# Interface replacements in a minibinder against a Clavispora lusitaniae SF4 helicase domain-containing protein

The target was an SF4 helicase domain-containing protein from Clavispora lusitaniae, possibly represented here by a single domain.

Target sequence: MLLHLSPADGIIPCLLEVFAIIQADYTSGERIVYFNNTTSGALLRAMAESDRAWVEDEKVLKSFEYERVSDLFELAEKLRQGADLVIIERLDRIARESGPESYNRQNEAVAEIMNLLPDDAVFIDDWAYLEEYYSFDE

Starting binder, 66 residues: MTLEEMLKKLKQGPTKEEAEQIRKDLFDWIDNMPESKQPSVYLVGQIKKRIRKLREQFEREEKKNQ

Modelled complex:
């Protein structure tokens, strides 16, 4: 499962879709990692407001990690550590903040990230590049 | 107040009013947390769980008094 969700109407609706996936398929203590290059604020807000049972489940919470990454190279390094579900918020922003050198090799860096993903991954952004070069479910 | 202190207070038998204030404090903390400090997802989940359990307890106590 590889999903591409648009935050055009806000990040919270996207997080609610992710939360439904977690509740359906990821309540047995599987490793879940959420990546962005800003803060966990929206994630924590969505959790605090959610009615989903998993957000209170100690077994799920102990295996859920938030990771802040500064660029595509750090993201790739963290993805090599493995996970069962990966959520990546604003890959376009992570790519932009990687600096001029990464722009010259952006295609290679993104391709490596795509190869490092587990079977189940979610991108939350409006980056047309991803739709142009990769196939997503739904 | 830290998230750990919030959870500790919620376990110490707060009043309904104290528990509601801690819930508001949680949302304020999330909205104002420093970018350099990334809290445990676990702690937020545990605080949320404790607040729900207290609400259920307060509701049961209110039904007994009707």

The site comprised a helical stretch of the target around L44, R45 and A48, an acidic patch at E56 and E58, and a strand bearing F64 and Y66. The binder faced it with its second and third helices and their connecting loop. All structures and binding changes were computed predictions, not measurements. Each mutant was built on and compared with the current lead, initially the starting binder, and replacements always refer to binder residues.

## E35Q/Y42S/R52M

This mutant was strongly disfavored by the calculation and could not be placed reliably. Originally, E35 lay against target T39, Y42 hydrogen-bonded to target E58 while covering L61 and K62, and R52 formed a salt bridge with target E56. Losing an aromatic ring and a complementary charge together plausibly undermined the third helix's hold.

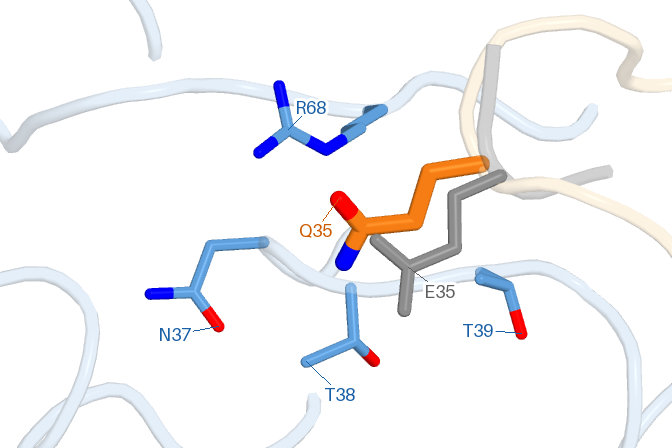
E35Q is shown near target T39 and R68, with the old side chain gray, the new one orange and target residues blue. Only one of the repeated predictions is pictured each time, with dashes for its possible hydrogen bonds; the text goes by what most predictions agree on, which may be fewer bonds.

## F27K/I30N/Q38Y

These replacements were predicted to weaken binding greatly, leaving no dependable pose. Binder F27 and I30 had covered the target helix around R45, and Q38 had hydrogen-bonded to target S40. Polar side chains at 27 and 30 may have stripped away useful nonpolar cover.

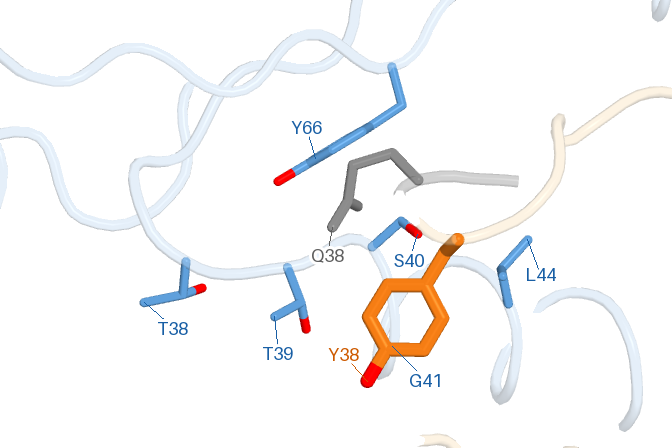
Q38Y is shown with target S40, L44 and Y66.

## L26W/K37S/Y42F

The calculation favored this mutant, which became the current lead. In the second helix, W26 reached target A48, which leucine had not steadily contacted. In the loop, S37 gained a backbone hydrogen bond to target T39. F42 gave up the hydrogen bond to target E58 but still rested on E58, L61 and K62, suggesting that the ring mattered more than the hydroxyl.

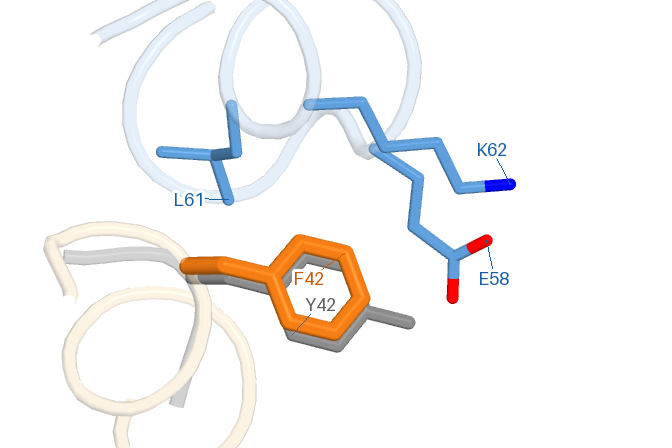
Y42F is shown with target E58, L61 and K62.

## D31E/S36T

The pair was predicted to weaken binding. Binder D31 had formed a salt bridge with target R45, whereas the longer glutamate only grazed it, so keeping the charge did not preserve the pairing. T36 lost serine's marginal contact with target T39.

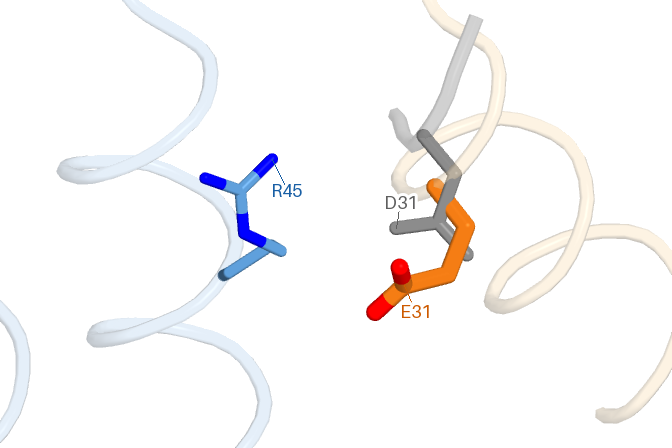
D31E is shown with target R45.

## M33A/E35L/V44E

This combination was disfavored by the calculation. A33 lost methionine's contact with target L44, and L35 lay against target T38 and T39 without the earlier backbone hydrogen bonds. Binder V44 had touched target L44 and M47, but E44 kept only L44, placing a charge on a surface probably better suited to hydrocarbon.

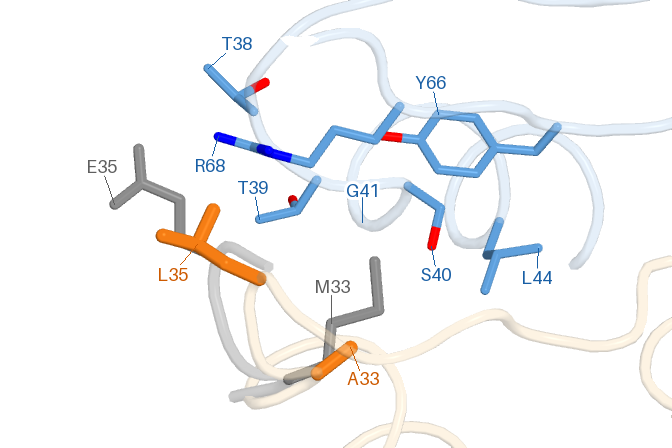
E35L and M33A are shown with target T38, T39 and L44.

## S37Y/R52K

A large weakening of binding was predicted for this pair. Y37 lacked serine's backbone hydrogen bond to target T39, and binder E35 also lost one to T39. K52 retained the salt bridge with target E56 but not arginine's close packing. Either the disturbed loop or the loss of the broad guanidinium group could have been responsible.

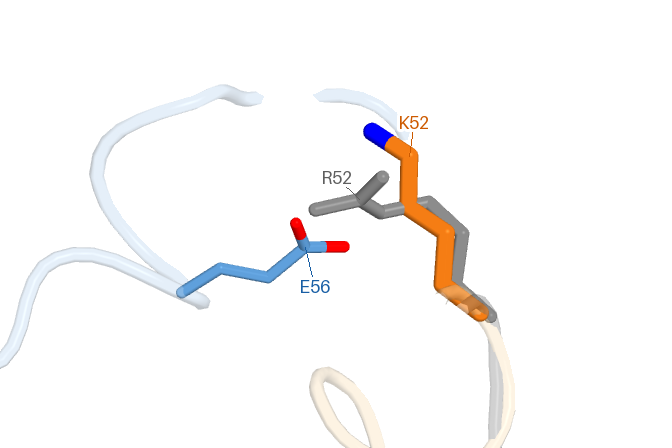
R52K is shown with target E56.

## F27Y/V41F/V44R

The calculation strongly disfavored these replacements and yielded no trustworthy pose. Binder F27 had rested on target R45, A48 and E49. The two third-helix valines had fitted against target L44, M47, F64 and Y66, a largely nonpolar patch that may have lacked room for phenylalanine or arginine.

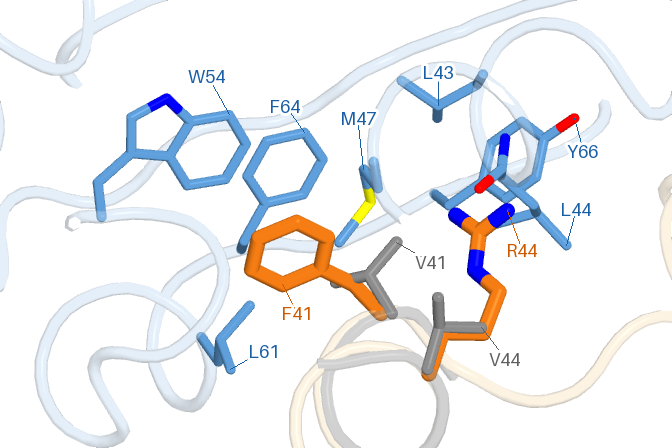
V41F and V44R are shown near target L44, M47 and F64, with the mutant laid onto the earlier pose.

## F27N/M33Y/P34Y

Binding was predicted to weaken with this mutant, and the pose shifted. N27 and Y33 made no lasting target contact, unlike their predecessors, although Y34 reached target G41 and R45. Binder I30 moved off target L44, and the salt bridge from D31 to target R45 disappeared. The new ring contact apparently did not compensate.

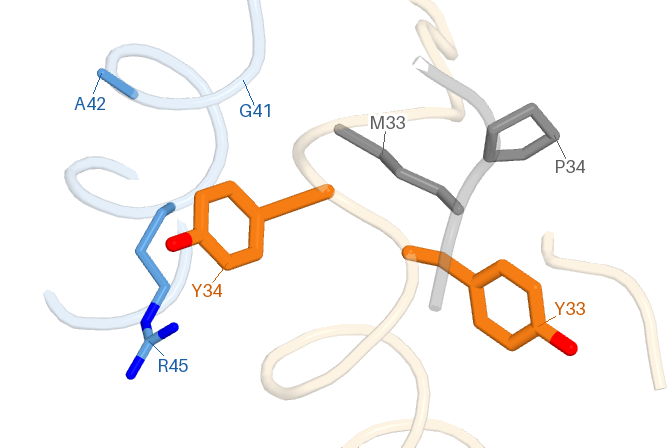
M33Y and P34Y are shown with target G41 and R45, with the old binder laid onto the new pose.

## W26Y/M33N/K48D

This mutant was heavily disfavored by the calculation. Binder K48 had hydrogen-bonded to the backbone of target A48 and S50 while lying along V55 and E56. Aspartate, short and unable to donate those bonds, touched only target A48. Y26 scarcely reached that alanine, and N33 lost methionine's contacts with target T39 and L44.

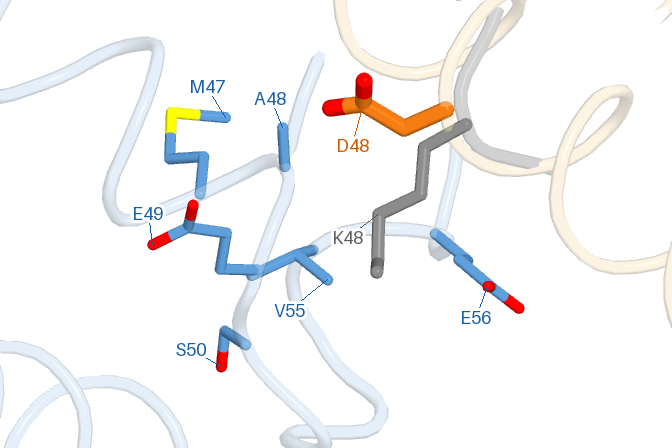
K48D is shown with target A48, S50, V55 and E56.

## D25A/Q46M

These replacements were predicted to strengthen binding and were carried into the current lead. Position 25 had no stable target contact before or after. In the third helix, M46 stayed against target E58 without glutamine's hydrogen bond. The contacts did not explain the gain, although alanine's high helix propensity may have helped.

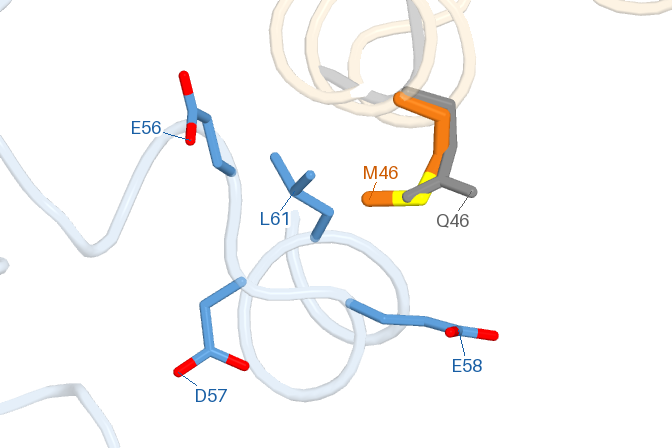
Q46M is shown with target E58 and L61.

## F42Y/K48Y/K49N

The calculation disfavored this mutant by a wide margin, and the pose moved. Y42 restored the hydrogen bond to target E58, and N49 added one to the backbone of target V55. Y48, however, kept only the contact with target A48. Losing lysine's backbone bonds, along with two positive charges near target E56, probably outweighed these additions.

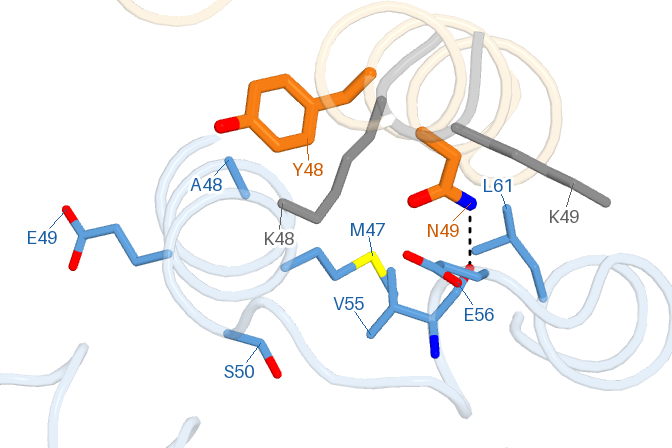
K48Y and K49N are shown with target A48, V55 and E56.

## Q38M/P39I/K48I

Much weaker binding was predicted for this combination. M38 lost a faint contact with target R68, and I39 only brushed target Y66, where proline had packed. I48 rested on target M47 and A48 but could donate no side-chain hydrogen bonds, suggesting that nonpolar contact was a poor substitute for lysine's amino group.

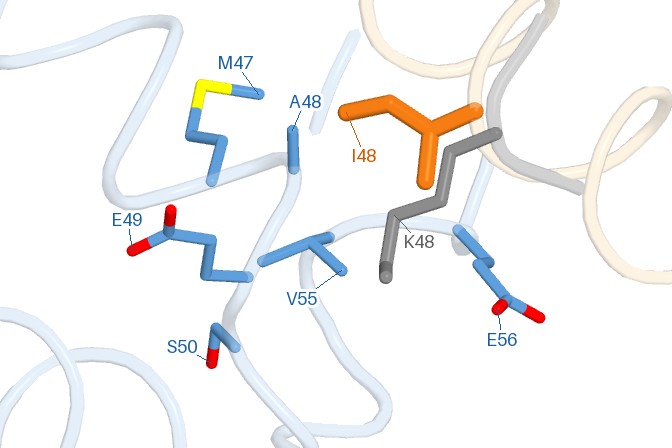
K48I is shown with target M47, A48 and S50.

## E35A/G45R/M46E

This mutant was strongly disfavored by the calculation, with no credible pose. Binder E35 had contacted target T39 and R68. Binder G45 had lain close to target M47, V55, E56 and L61, where arginine may not have fitted. Glutamate at 46 would also have faced the like charge of target E58.

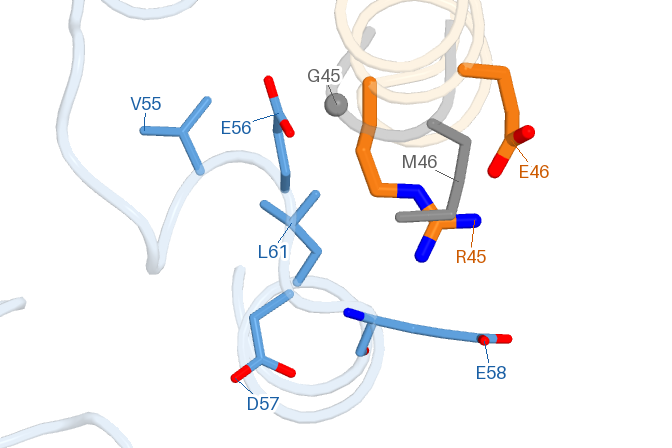
G45R and M46E are shown with target V55, E56, E58 and L61.

## M33V/S36I/P39K

The calculation favored these replacements, making this mutant the current lead. In the loop, I36 settled onto target L44 and Y66, where serine had made no sustained contact. V33 and K39 did not engage the target, but binder Q38 gained a hydrogen bond to the backbone of target F64 and contact with E65. New nonpolar cover and a hold on the strand plausibly outweighed the lost proline contact with target Y66.

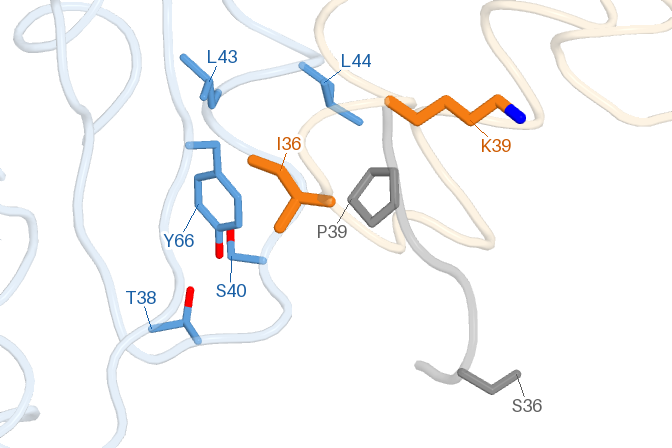
S36I and P39K are shown with target L44 and Y66, with the old binder laid onto the new pose.

## P34T/K48Q/R52F

These replacements were predicted to weaken binding sharply. T34, like proline, only skimmed target T39. Q48 kept hydrogen bonds to the backbone of target M47 and S50 but lost the one to A48 and the contact with E56. F52 touched target E56 without a salt bridge. Hydrogen bonding and packing thus seemed insufficient once both positive charges were gone.

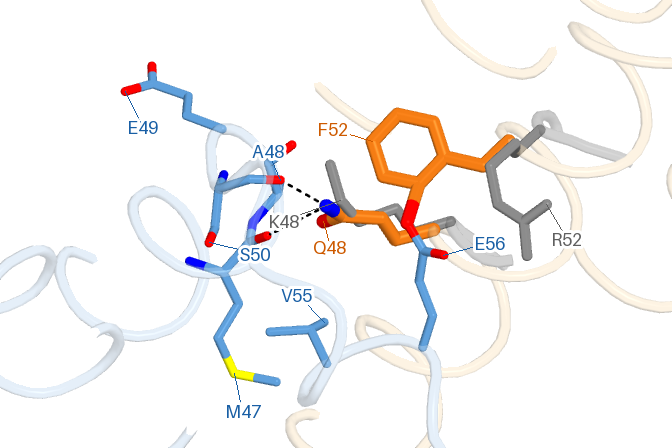
K48Q and R52F are shown with target M47, S50 and E56.

## K8E/I51L/Q66N

Predicted binding was essentially unchanged, and the current lead was retained. None of these positions, in the first helix, third helix and C-terminus, steadily contacted the target before or after, consistent with the neutral result.

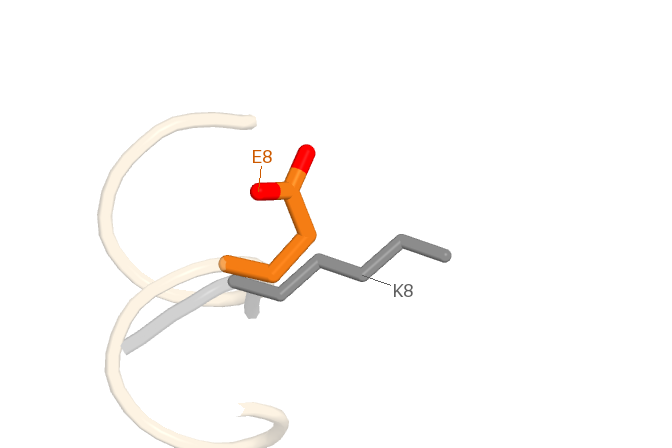
K8E is shown, with no target residue close enough to be drawn.

## D31W/P34L/K49W

The calculation heavily disfavored this mutant and gave no reliable pose. The replacements removed the salt bridge from binder D31 to target R45, a proline near target T39, and a lysine lying against target E56. Two bulky indoles at charged contacts may have been hard to accommodate.

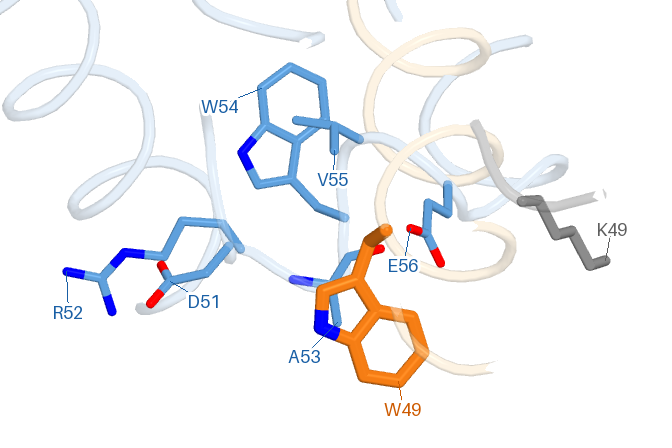
K49W is shown near target W54, V55 and E56, with the mutant laid onto the earlier pose.

## F27Y/D31S/Q38K

This mutant was neither favored nor disfavored by the calculation and was not carried forward. Y27 had only slight contact with target A48, and S31 lost the salt bridge to target R45. K38 traded glutamine's hydrogen bonds to the backbone of target F64 and Y66 for a salt bridge with E65. The new ion pair may have offset these losses.

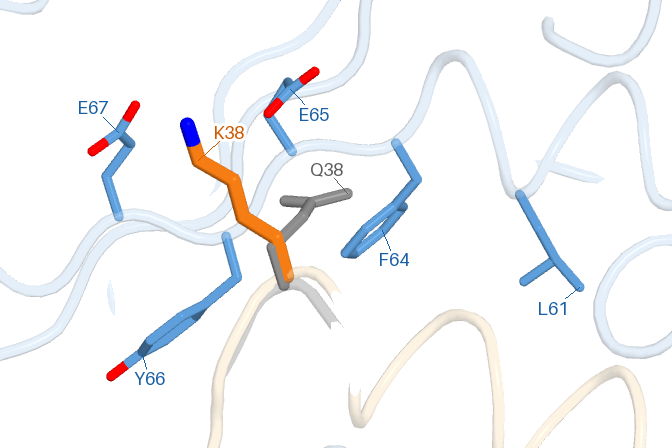
Q38K is shown with target F64, E65 and Y66.

## W26Q/S40K/R52Y

A large loss of binding was predicted for this combination. Q26 lost tryptophan's contact with target A48, and Y52 hardly reached target E56, forfeiting the salt bridge. K40 packed against target L44 more than serine had, but this apparently could not repay those losses.

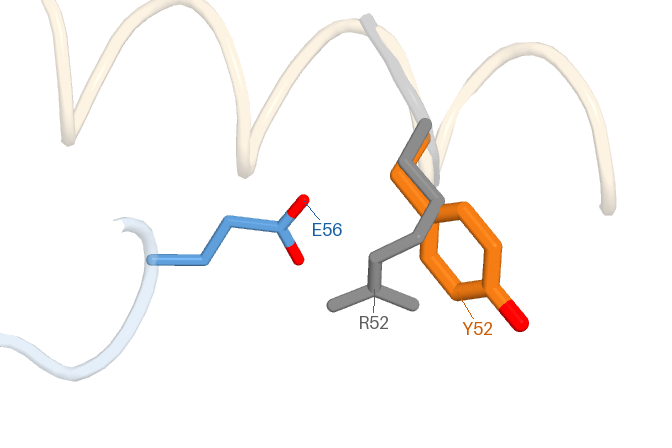
R52Y is shown with target E56.

## Final design and interface preferences

The best design combined L26W/K37S/Y42F, D25A/Q46M and M33V/S36I/P39K. It had a confidently modelled interface and was predicted to bind far more strongly than the starting binder.

Final binder sequence: MTLEEMLKKLKQGPTKEEAEQIRKAWFDWIDNVPEISQKSVFLVGMIKKRIRKLREQFEREEKKNQ

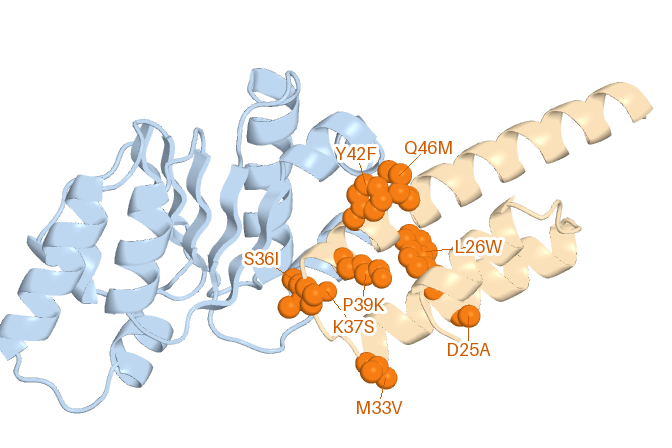
The final complex is shown with the target pale blue, the binder pale orange and side chains differing from the start as orange spheres.

Because every mutant combined replacements, individual contributions remained inferences. The predictions favored nonpolar cover for the target's helical face: binder W26 and F27 on target A48, binder W29, I30 and I36 around target L44, and compact valines at 41 and 44 against target L44 and M47. They also favored phenylalanine at 42 over target L61 and K62, with binder M46 beside target E58.

Among polar contacts, the clearest preference was for binder K48, donating to the target backbone at M47, A48 and S50, and binder R52, paired with target E56. Every mutant altering either was strongly disfavored, including one with lysine at 52. Binder Q38 on the target strand and D31 on target R45 appeared more negotiable, since both were replaced at no net cost when K38 paired with target E65.

The predictions argued against bulky or charged side chains at binder positions 41, 44 and 45, acidic residues facing target E56 and E58, and loss of the positive charges at 48, 49 and 52.